The target is the PTS EIIA type-1 domain of the Escherichia coli PTS system beta-glucoside-specific EIIBCA component.

Target sequence: DTTFASGLLGKGIAILPSVGEVRSPVAGRIASLFATLHAIGIESDDGVEILIHVGIDTVKLDGKFFSAHVNVGDKVNTGDRLISFDIPAIREAGFDLTTPVLISN

Starting antibody Fv, with its heavy (H:) and light (L:) chains each numbered sequentially: VH: EVQLVQSGAEVKKPGSSVKVSCKASGYIFSNYDISWVRQAPGQGLEWMGEISLIFDRTYYAQKFQGRVTITADESTSTAYMELSSLRSEDTAVYYCARGLLPHDWFDYWGQGTLVTVSS VL: NFMLTQPHSVSESPGKTVTISCTRSSGSIGSIEVQWYQQRPGSAPTTVIYRNSNRPSGVPDRFSGSIDSSSNSASLTISGLKTEDEADYYCQSYDSSLSAGVFGGGTKLTVL

Predicted structure:
């Protein structure tokens, strides 16, 4: 189950994931994918740009424990799997999995 | 309209400190990161550090660890960079720049603040 | 720790295409995201490419970015070169082990 930590400041929310997958919240296209796979941007069909950042400081994992299932430019529908990650391994490595979901435009 | 307006030029003596301000407007200040980048005369850009208000974290380049302090005042939408124990090689233009998340690209830059350190 | 190495200068004629390289010293170029900044004399930098290949709004499509795993480098390519493109260009990324940004040394582009 996904756990929500409500910290809405301006354009977004933060969640605490209980499942090691990021799925698209909208139909749209993949606008960006960080090389370290911990963050992904989606542009909705409506032109809203959404940025999902898995965890705090997880860029330091250098892609370890993350896998991408899409590429920049791919068309996606609501619920399509984007990124998977290993919750136990990331926590064991000492990282907080609080995940901001932000409107970037 | 997003703007980052920095404080004016400063002349400092070696051993002193400088605190440069970066006033943000046109957006929700607490949703973005502010990074500090400097450029010595005739030289390239050098990353100094970053403050993330969403994550309540500050990151510093190893070179400046212990000498630089980056802070923010949300009530005035202003970020600050303070560099202590100034040396002549700290003479540079200091820029602030906005990013959405830690370790992200800079979409807006301040105009720069010249700090001159002379004996 | 890694460095990003750029040529000190490049030059090319108006209307032609120039490519500026940015080579990663250790580790794979594919595991970082590369930004490109343009700085005209006396001005603050502006972003022309972010996350390897994306253009901010207002940047002409004659600016493009790419990465090449075999040379372990990123490239900024400017086609249809104009005299207004004469500037210093910096590549930039982040070293995740240090939680710190890294800039290349910069390349002076001259449009002859």
């Amino acid at each position: 189950d996904t756990t929500f930590a409500s910290g809405l400041l301006g354009k977004g929310i933060a969640i605490l994931p209980s499942v090691g997958e990021v799925r698209s919240p909208v139909a749209g296209r993949i606008a960006s994918l960080f090389a370290t796979l911990h963050a992904i941007g989606i542009e909705s069909d409506d032109g809203v740009e959404i940025l999902i950042h898995v965890g705090i400081d997880t860029v330091k994992l250098d892609g370890k424990f993350f896998s991408a299932h899409v590429n920049v430019g791919d068309k996606v529908n609501t619920g399509d799997r984007l990124i998977s990650f290993d919750i136990p391994a990331i926590r064991e490595a000492g990282f907080d999995l609080t995940t901001p979901v932000l409107i970037s435009n | 309209e997003v703007q980052l307006v920095q404080s004016g030029a400063e002349v400092k003596k070696p051993g002193s400190s400088v605190k440069v301000s970066c006033k943000a407007s046109g957006y929700i200040f607490s949703n973005y990161d502010i990074s500090w980048v400097r450029q010595a005369p005739g030289q390239g850009l050098e990353w100094m550090g970053e403050i993330s208000l969403i994550f309540d974290r500050t990151y510093y380049a190893q070179k400046f660890q212990g000498r630089v302090t980056i802070t923010a005042d949300e009530s005035t939408s202003t970020a600050y960079m303070e560099l202590s124990s100034l040396r002549s090689e700290d003479t540079a233009v200091y820029y602030c720049a906005r990013g959405l998340l830690p370790h992200d690209w800079f979409d807006y830059w301040g105009q720069g603040t010249l700090v001159t350190v002379s004996s | 720790n890694f460095m990003l190495t750029q040529p000190h200068s490049v030059s090319e004629s108006p209307g032609k295409t120039v490519t500026i390289s940015c080579t990663r010293s250790s580790g794979s170029i594919g595991s970082i995201e590369v930004q490109w900044y343009q700085q005209r004399p006396g001005s603050a930098p502006t972003t022309v490419i972010y996350r390897n290949s994306n253009r901010p709004s207002g940047v002409p499509d004659r600016f493009s970015g790419s990465i090449d795993s075999s040379s372990n480098s990123a490239s900024l390519t400017i086609s249809g070169l104009k005299t207004e493109d004469e500037a210093d260009y910096y590549c930039q990324s982040y070293d995740s082990s240090l939680s710190a940004g890294v800039f290349g040394g910069g390349t002076k582009l001259t449009v002859l």

All structures and binding outcomes here are computed predictions, not assay results.

Problem: L:Ser96 sits in CDR-L3, with unknown contacts because the starting design cannot be placed reliably on the target. Could L:S96D boost predicted affinity?

Solution: No, it likely reduces binding. The mutant adds a negative charge but also lacks a reliable placement, so no contact explains the loss. The starting design remains the template, the best design so far.

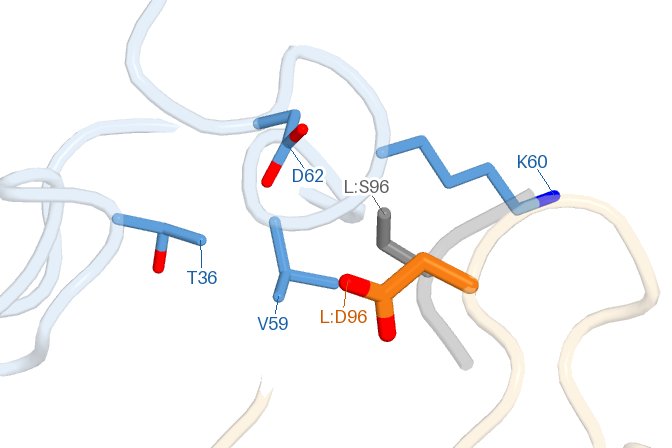
L:S96D with target Thr36, Val59, Lys60 and Asp62; close-ups show old side chains in gray, new ones in orange and target residues in blue. Only one of the repeated predictions is pictured each time, with dashes for its possible hydrogen bonds; the text follows the consensus of the predictions, so the two can differ.

Problem: L:E33K/L:R51N/L:S96T alters all three light-chain CDRs at positions with no assignable contacts. Is this mutant predicted to bind more tightly or more loosely than the template?

Solution: More loosely. Its position on the target stays uncertain, and the effects of reversing one charge, removing another and adding a methyl group cannot be separated.

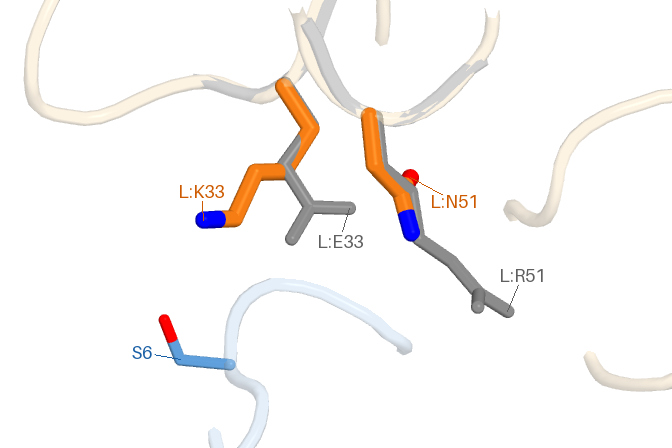
L:E33K/L:R51N with target Ser6, the old binder overlaid on the new pose.

Problem: L:Glu33 in CDR-L1 has no established partner. Could L:E33S cost the binder some of its grip?

Solution: No, the predicted grip stays about as before. Trading the acid for a small hydroxyl leaves the binding mode unresolved, and the mutation is not kept.

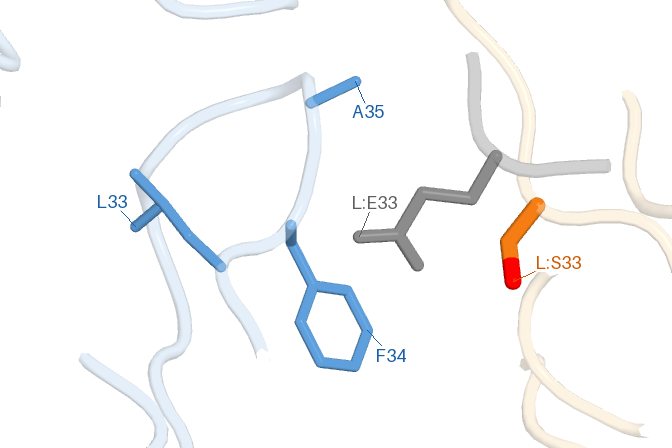
L:E33S with target Leu33, Phe34 and Ala35.

Problem: The contacts of H:Phe55 in CDR-H2 are likewise unknown. Could H:F55V boost affinity?

Solution: No, predicted binding falls. Valine offers less nonpolar surface than the aromatic ring, which may matter, but there is no dependable pose to confirm this.

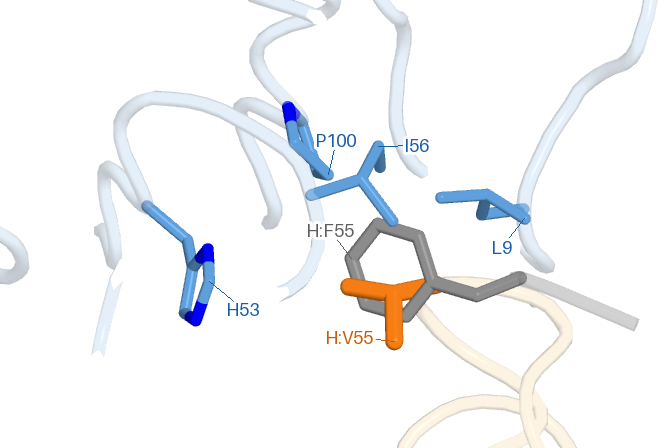
H:F55V with target Leu9, His53, Ile56 and Pro100.

Problem: H:N31Y/L:S31L/L:S96Q enlarges small polar residues in CDR-H1, CDR-L1 and CDR-L3, none with known partners. Is the mutant a tighter or a looser binder than the template?

Solution: Looser, by prediction. The antibody still finds no convincing orientation, leaving the cause unclear.

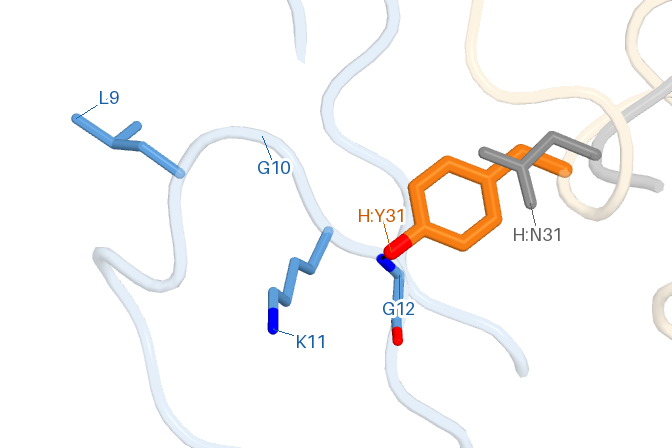
H:N31Y with target Leu9, Gly10, Lys11 and Gly12.

Problem: L:Ile32 in CDR-L1 and L:Ser99 and L:Gly101 in CDR-L3 have no defined contacts. Could L:I32M/L:S99D/L:G101L cost the binder some grip?

Solution: No, the predicted grip tightens greatly, and this mutant becomes the template. A credible pose emerges, with L:Met32 against target Val59 and L:Asp99 lying along target Lys60 in a salt bridge. L:Leu101 makes no consistent target contact, though it might shape its loop. Hydrophobic packing beside a charge pair plausibly anchors the light chain, but no single mutation can take the credit.

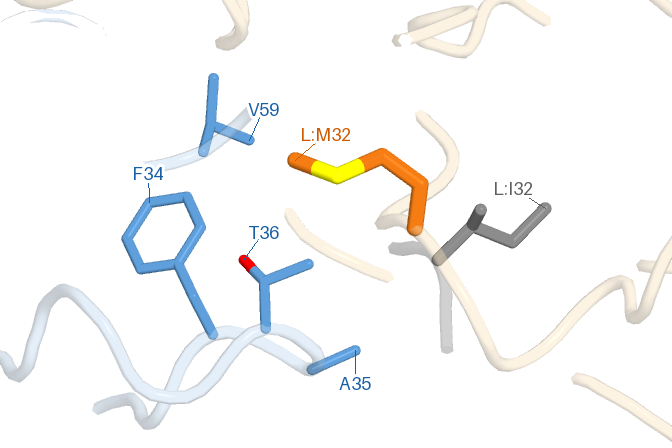
L:I32M with target Phe34, Ala35, Thr36 and Val59.

Problem: H:Leu100 in CDR-H3 rests against target Leu51, Leu102 and Ser104. Could H:L100E boost affinity?

Solution: No, predicted binding drops sharply. The antibody loses its reliable placement, probably because shedding water from a carboxylate is costly beside two leucines that cannot balance its charge.

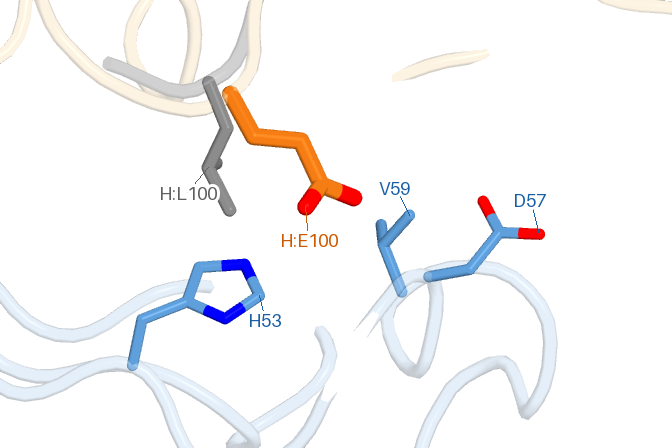
H:L100E with target His53, Asp57 and Val59, the old binder overlaid on the new pose.

Problem: L:Ser96 now hydrogen-bonds to target Asp62. Relative to the template, is L:S96I a tighter or a looser binder?

Solution: Slightly tighter in the prediction, and it becomes the template. Isoleucine gives up the hydrogen bond and leans on target Lys60 and Asp62. Contact with the hydrocarbon part of the lysine may just outweigh that loss.

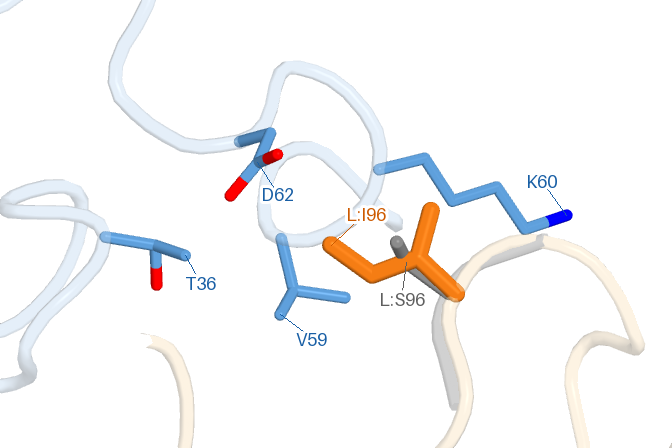
L:S96I with target Thr36, Val59, Lys60 and Asp62.

Problem: H:Leu53 in CDR-H2 grazes target Lys11, L:Met32 meets Val59, and L:Ile96 meets Lys60 and Asp62. Could H:L53N/L:M32S/L:I96S cost some grip?

Solution: Yes, the modelled grip loosens greatly. H:Asn53 has no lasting contact, L:Ser32 only brushes target Ala35, and L:Ser96 regains its hydrogen bond to Asp62. CDR-H1 picks up target Lys11, but H:Ile54 leaves Pro100 and Leu102, and H:Leu101 leaves Phe34. The combined loss of nonpolar packing probably explains the fall.

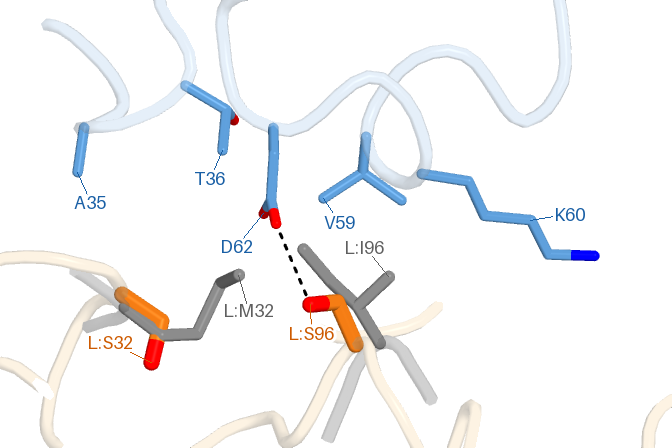
L:I96S/L:M32S with target Ala35, Thr36, Val59, Lys60 and Asp62.

Problem: H:Asn31 skims target Lys11 and Gly12, H:Leu53 grazes Lys11, and L:Ile96 contacts Lys60 and Asp62. Could H:N31Q/H:L53Y/L:I96R boost affinity?

Solution: No, it is expected to reduce binding. H:Gln31 lies along target Leu9 to Lys11 and hydrogen-bonds to the Leu9 backbone, while H:Tyr53 finds no steady partner. L:Arg96 touches target Val59 and Lys60 and forms a salt bridge with Asp62. H:Phe55 gains target Asp57 as H:Arg57 loses Ile56. The contacts do not readily explain the decline; perhaps the new polar bonds fail to repay the cost of displacing water.

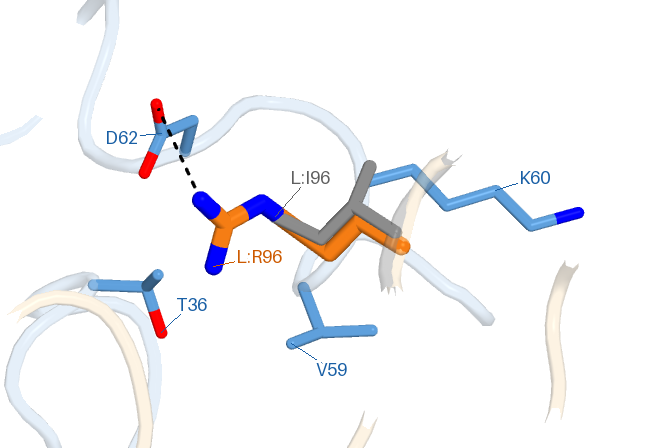
L:I96R with target Thr36, Val59, Lys60 and Asp62.

Problem: H:Leu101 in CDR-H3 nestles against target Phe34, Leu51 and His53. Is H:L101I a tighter or a looser binder than the template?

Solution: Slightly tighter, as computed, and it becomes the template. Isoleucine keeps the same partners, so its different branching may simply fit this largely nonpolar patch a little better.

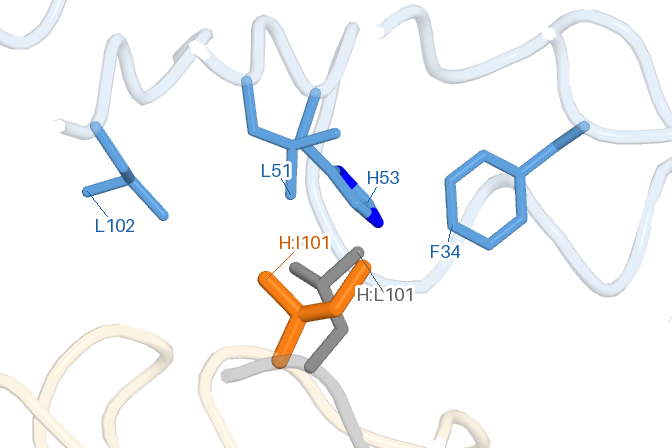
H:L101I with target Phe34, Leu51, His53 and Leu102.

Problem: H:Ile101 now occupies that patch of target Phe34, Leu51 and His53. Could H:I101R cost the binder some grip?

Solution: Yes, the predicted grip loosens greatly. Arginine keeps target Phe34 and His53 but loses Leu51. H:Leu100, H:Asp104 and L:Met32 also part from target Leu102, Phe34 and Val59, respectively. A long, charged side chain seems to disrupt the hydrophobic center, and new CDR-H1 hydrogen bonds to the target backbone at Lys11 and Ile103 do not compensate.

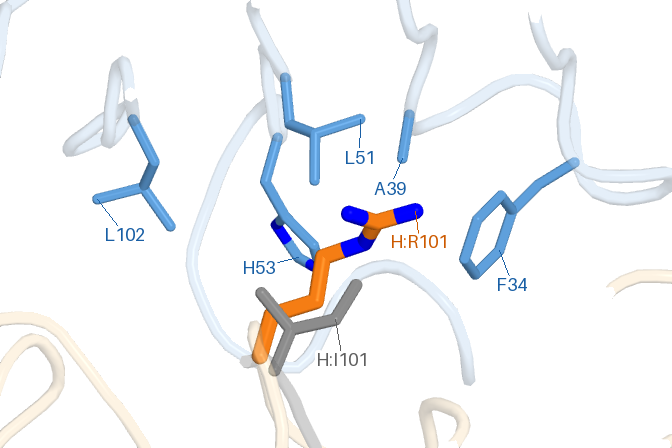
H:I101R with target Phe34, Ala39, Leu51, His53 and Leu102.

Problem: L:Asn54 in CDR-L2 just reaches target Ala31. Could L:N54W boost affinity?

Solution: No, predicted binding stays about level, and the template is unchanged. Tryptophan only brushes target Ala31 and Val72, probably too far out to bury its ring. Elsewhere, H:Ile28 gains target Leu9 and L:Ile96 gains Lys60, while H:Ile54 loses Leu102.

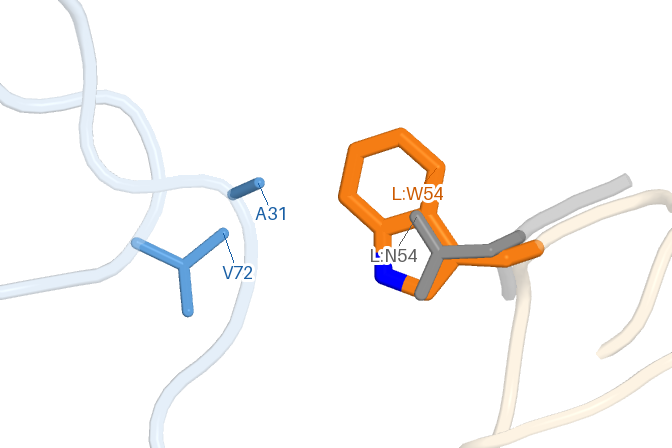
L:N54W with target Ala31 and Val72.

Problem: L:Met32 lies against target Val59. Relative to the template, is L:M32R a tighter or a looser binder?

Solution: Slightly looser, by prediction. Arginine still reaches Val59 and adds a hydrogen bond to target Thr36. Its hydrocarbon stem may substitute for methionine, while its charge suits the valine's surroundings less well.

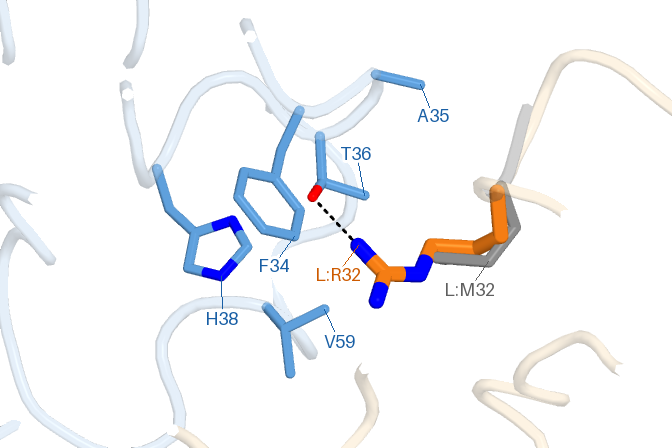
L:M32R with target Phe34, Ala35, Thr36, His38 and Val59.

Problem: H:Tyr32 in CDR-H1 grazes target Ile103, framework L:Tyr50 grazes Glu49, and L:Ile96 rests on Asp62. Could H:Y32M/L:Y50R/L:I96H cost some grip?

Solution: Yes, the computed grip loosens greatly. H:Met32 has no stable partner, and L:Arg50 only skims target Glu49, forming no salt bridge. L:His96 meets target Lys60 and Asp62 and hydrogen-bonds to the Val59 backbone, while the heavy chain gains contacts with target Leu9, Lys11 and Pro100. These changes do not explain the loss; the tyrosines might support the binding loops.

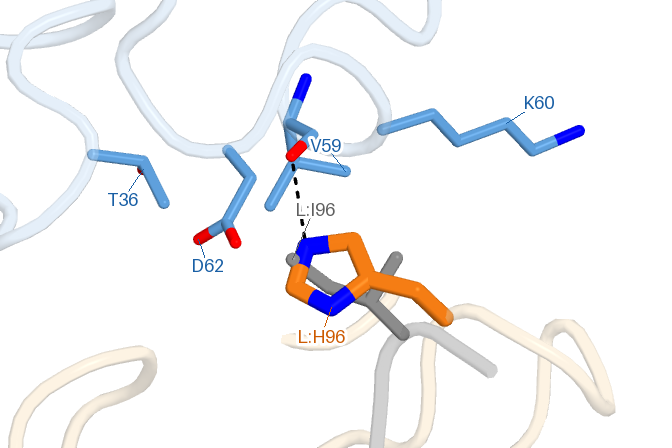
L:I96H with target Thr36, Val59, Lys60 and Asp62.

Problem: H:Arg57 in CDR-H2 forms a salt bridge with target Asp57. Could H:R57M boost affinity?

Solution: No, binding is predicted to stay about level, and the template keeps arginine. Methionine scarcely reaches the aspartate, suggesting that the salt bridge brings little net benefit.

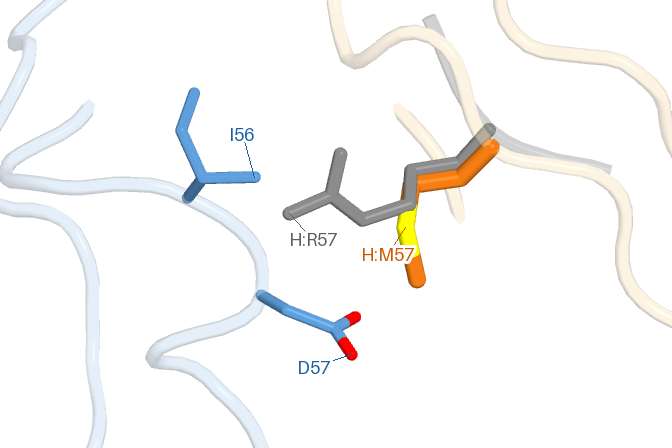
H:R57M with target Ile56 and Asp57.

Problem: H:Leu100 contacts target Leu51, Leu102 and Ser104; H:Ile101 contacts Phe34, Leu51 and His53; and L:Met32 contacts Val59. Is H:L100I/H:I101L/L:M32Q a tighter or a looser binder than the template?

Solution: Looser, as modelled. H:Leu101 keeps the same partners, but H:Ile100 retains only target Ser104, and L:Gln32 merely brushes Ala35, Thr36 and Val59. CDR-H1 gains target Lys11 while H:Ile54 loses Leu102. Thinner hydrophobic packing is the likely cause, though the blame cannot be pinned on one mutation.

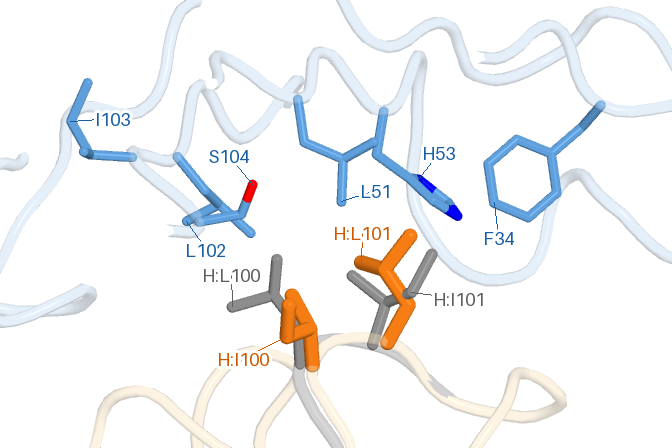
H:I101L/H:L100I with target Phe34, Leu51, His53, Leu102, Ile103 and Ser104.

Problem: H:Arg57 pairs with target Asp57, while in CDR-L3 L:Tyr94 leans on target Val59 and L:Ile96 on Asp62. Could H:R57W/L:Y94Q/L:I96N cost some grip?

Solution: Yes, the predicted grip loosens greatly, and no trustworthy pose remains. Since methionine is tolerated in place of H:Arg57, losing the salt bridge alone is an unlikely cause. Tryptophan's bulk or reduced light-chain packing may be responsible.

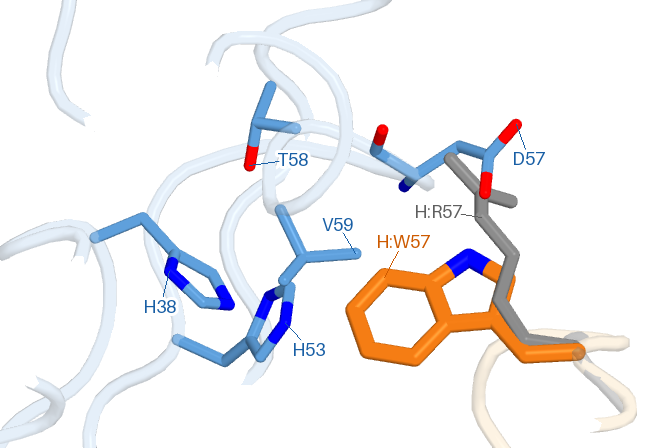
H:R57W with target His38, His53, Asp57, Thr58 and Val59, the old binder overlaid on the new pose.

The best design overall carries H:L101I/L:I32M/L:S96I/L:S99D/L:G101L. It has a confidently modelled interface and is predicted to bind far better than the starting design.

Final sequence: VH: EVQLVQSGAEVKKPGSSVKVSCKASGYIFSNYDISWVRQAPGQGLEWMGEISLIFDRTYYAQKFQGRVTITADESTSTAYMELSSLRSEDTAVYYCARGLIPHDWFDYWGQGTLVTVSS VL: NFMLTQPHSVSESPGKTVTISCTRSSGSIGSMEVQWYQQRPGSAPTTVIYRNSNRPSGVPDRFSGSIDSSSNSASLTISGLKTEDEADYYCQSYDISLDALVFGGGTKLTVL

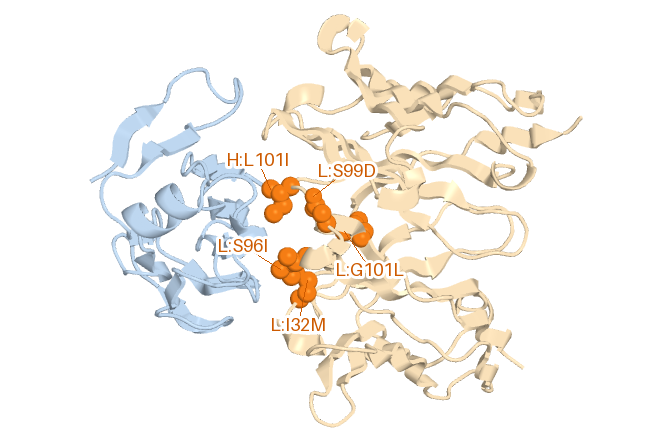
The final complex, with the target pale blue, the binder pale orange and side chains that differ from the start as orange spheres.

The predictions favor a hydrophobic center, with H:Leu100 and H:Ile101 covering target Phe34, Leu51, His53 and Leu102. Beside them, nonpolar H:Ile54 and H:Phe55 extend the cover to target Leu9, Ile56 and Pro100, while L:Glu33 and L:Arg51 border target Phe34 and hydrogen-bond to nearby residues.

On the light chain, they favor uncharged packing against target Val59, supplied by L:Met32 and L:Tyr94, along with acidic L:Asp99 facing target Lys60, though the tyrosine and aspartate are never tested alone. L:Ile96 beside target Asp62 adds a slight gain.

Above all, the predictions argue against charge at H:Leu100 or H:Ile101, and against trading several nonpolar contacts for polar ones. Extra hydrogen bonds, salt bridges or bulk around the edge do not reliably improve predicted binding.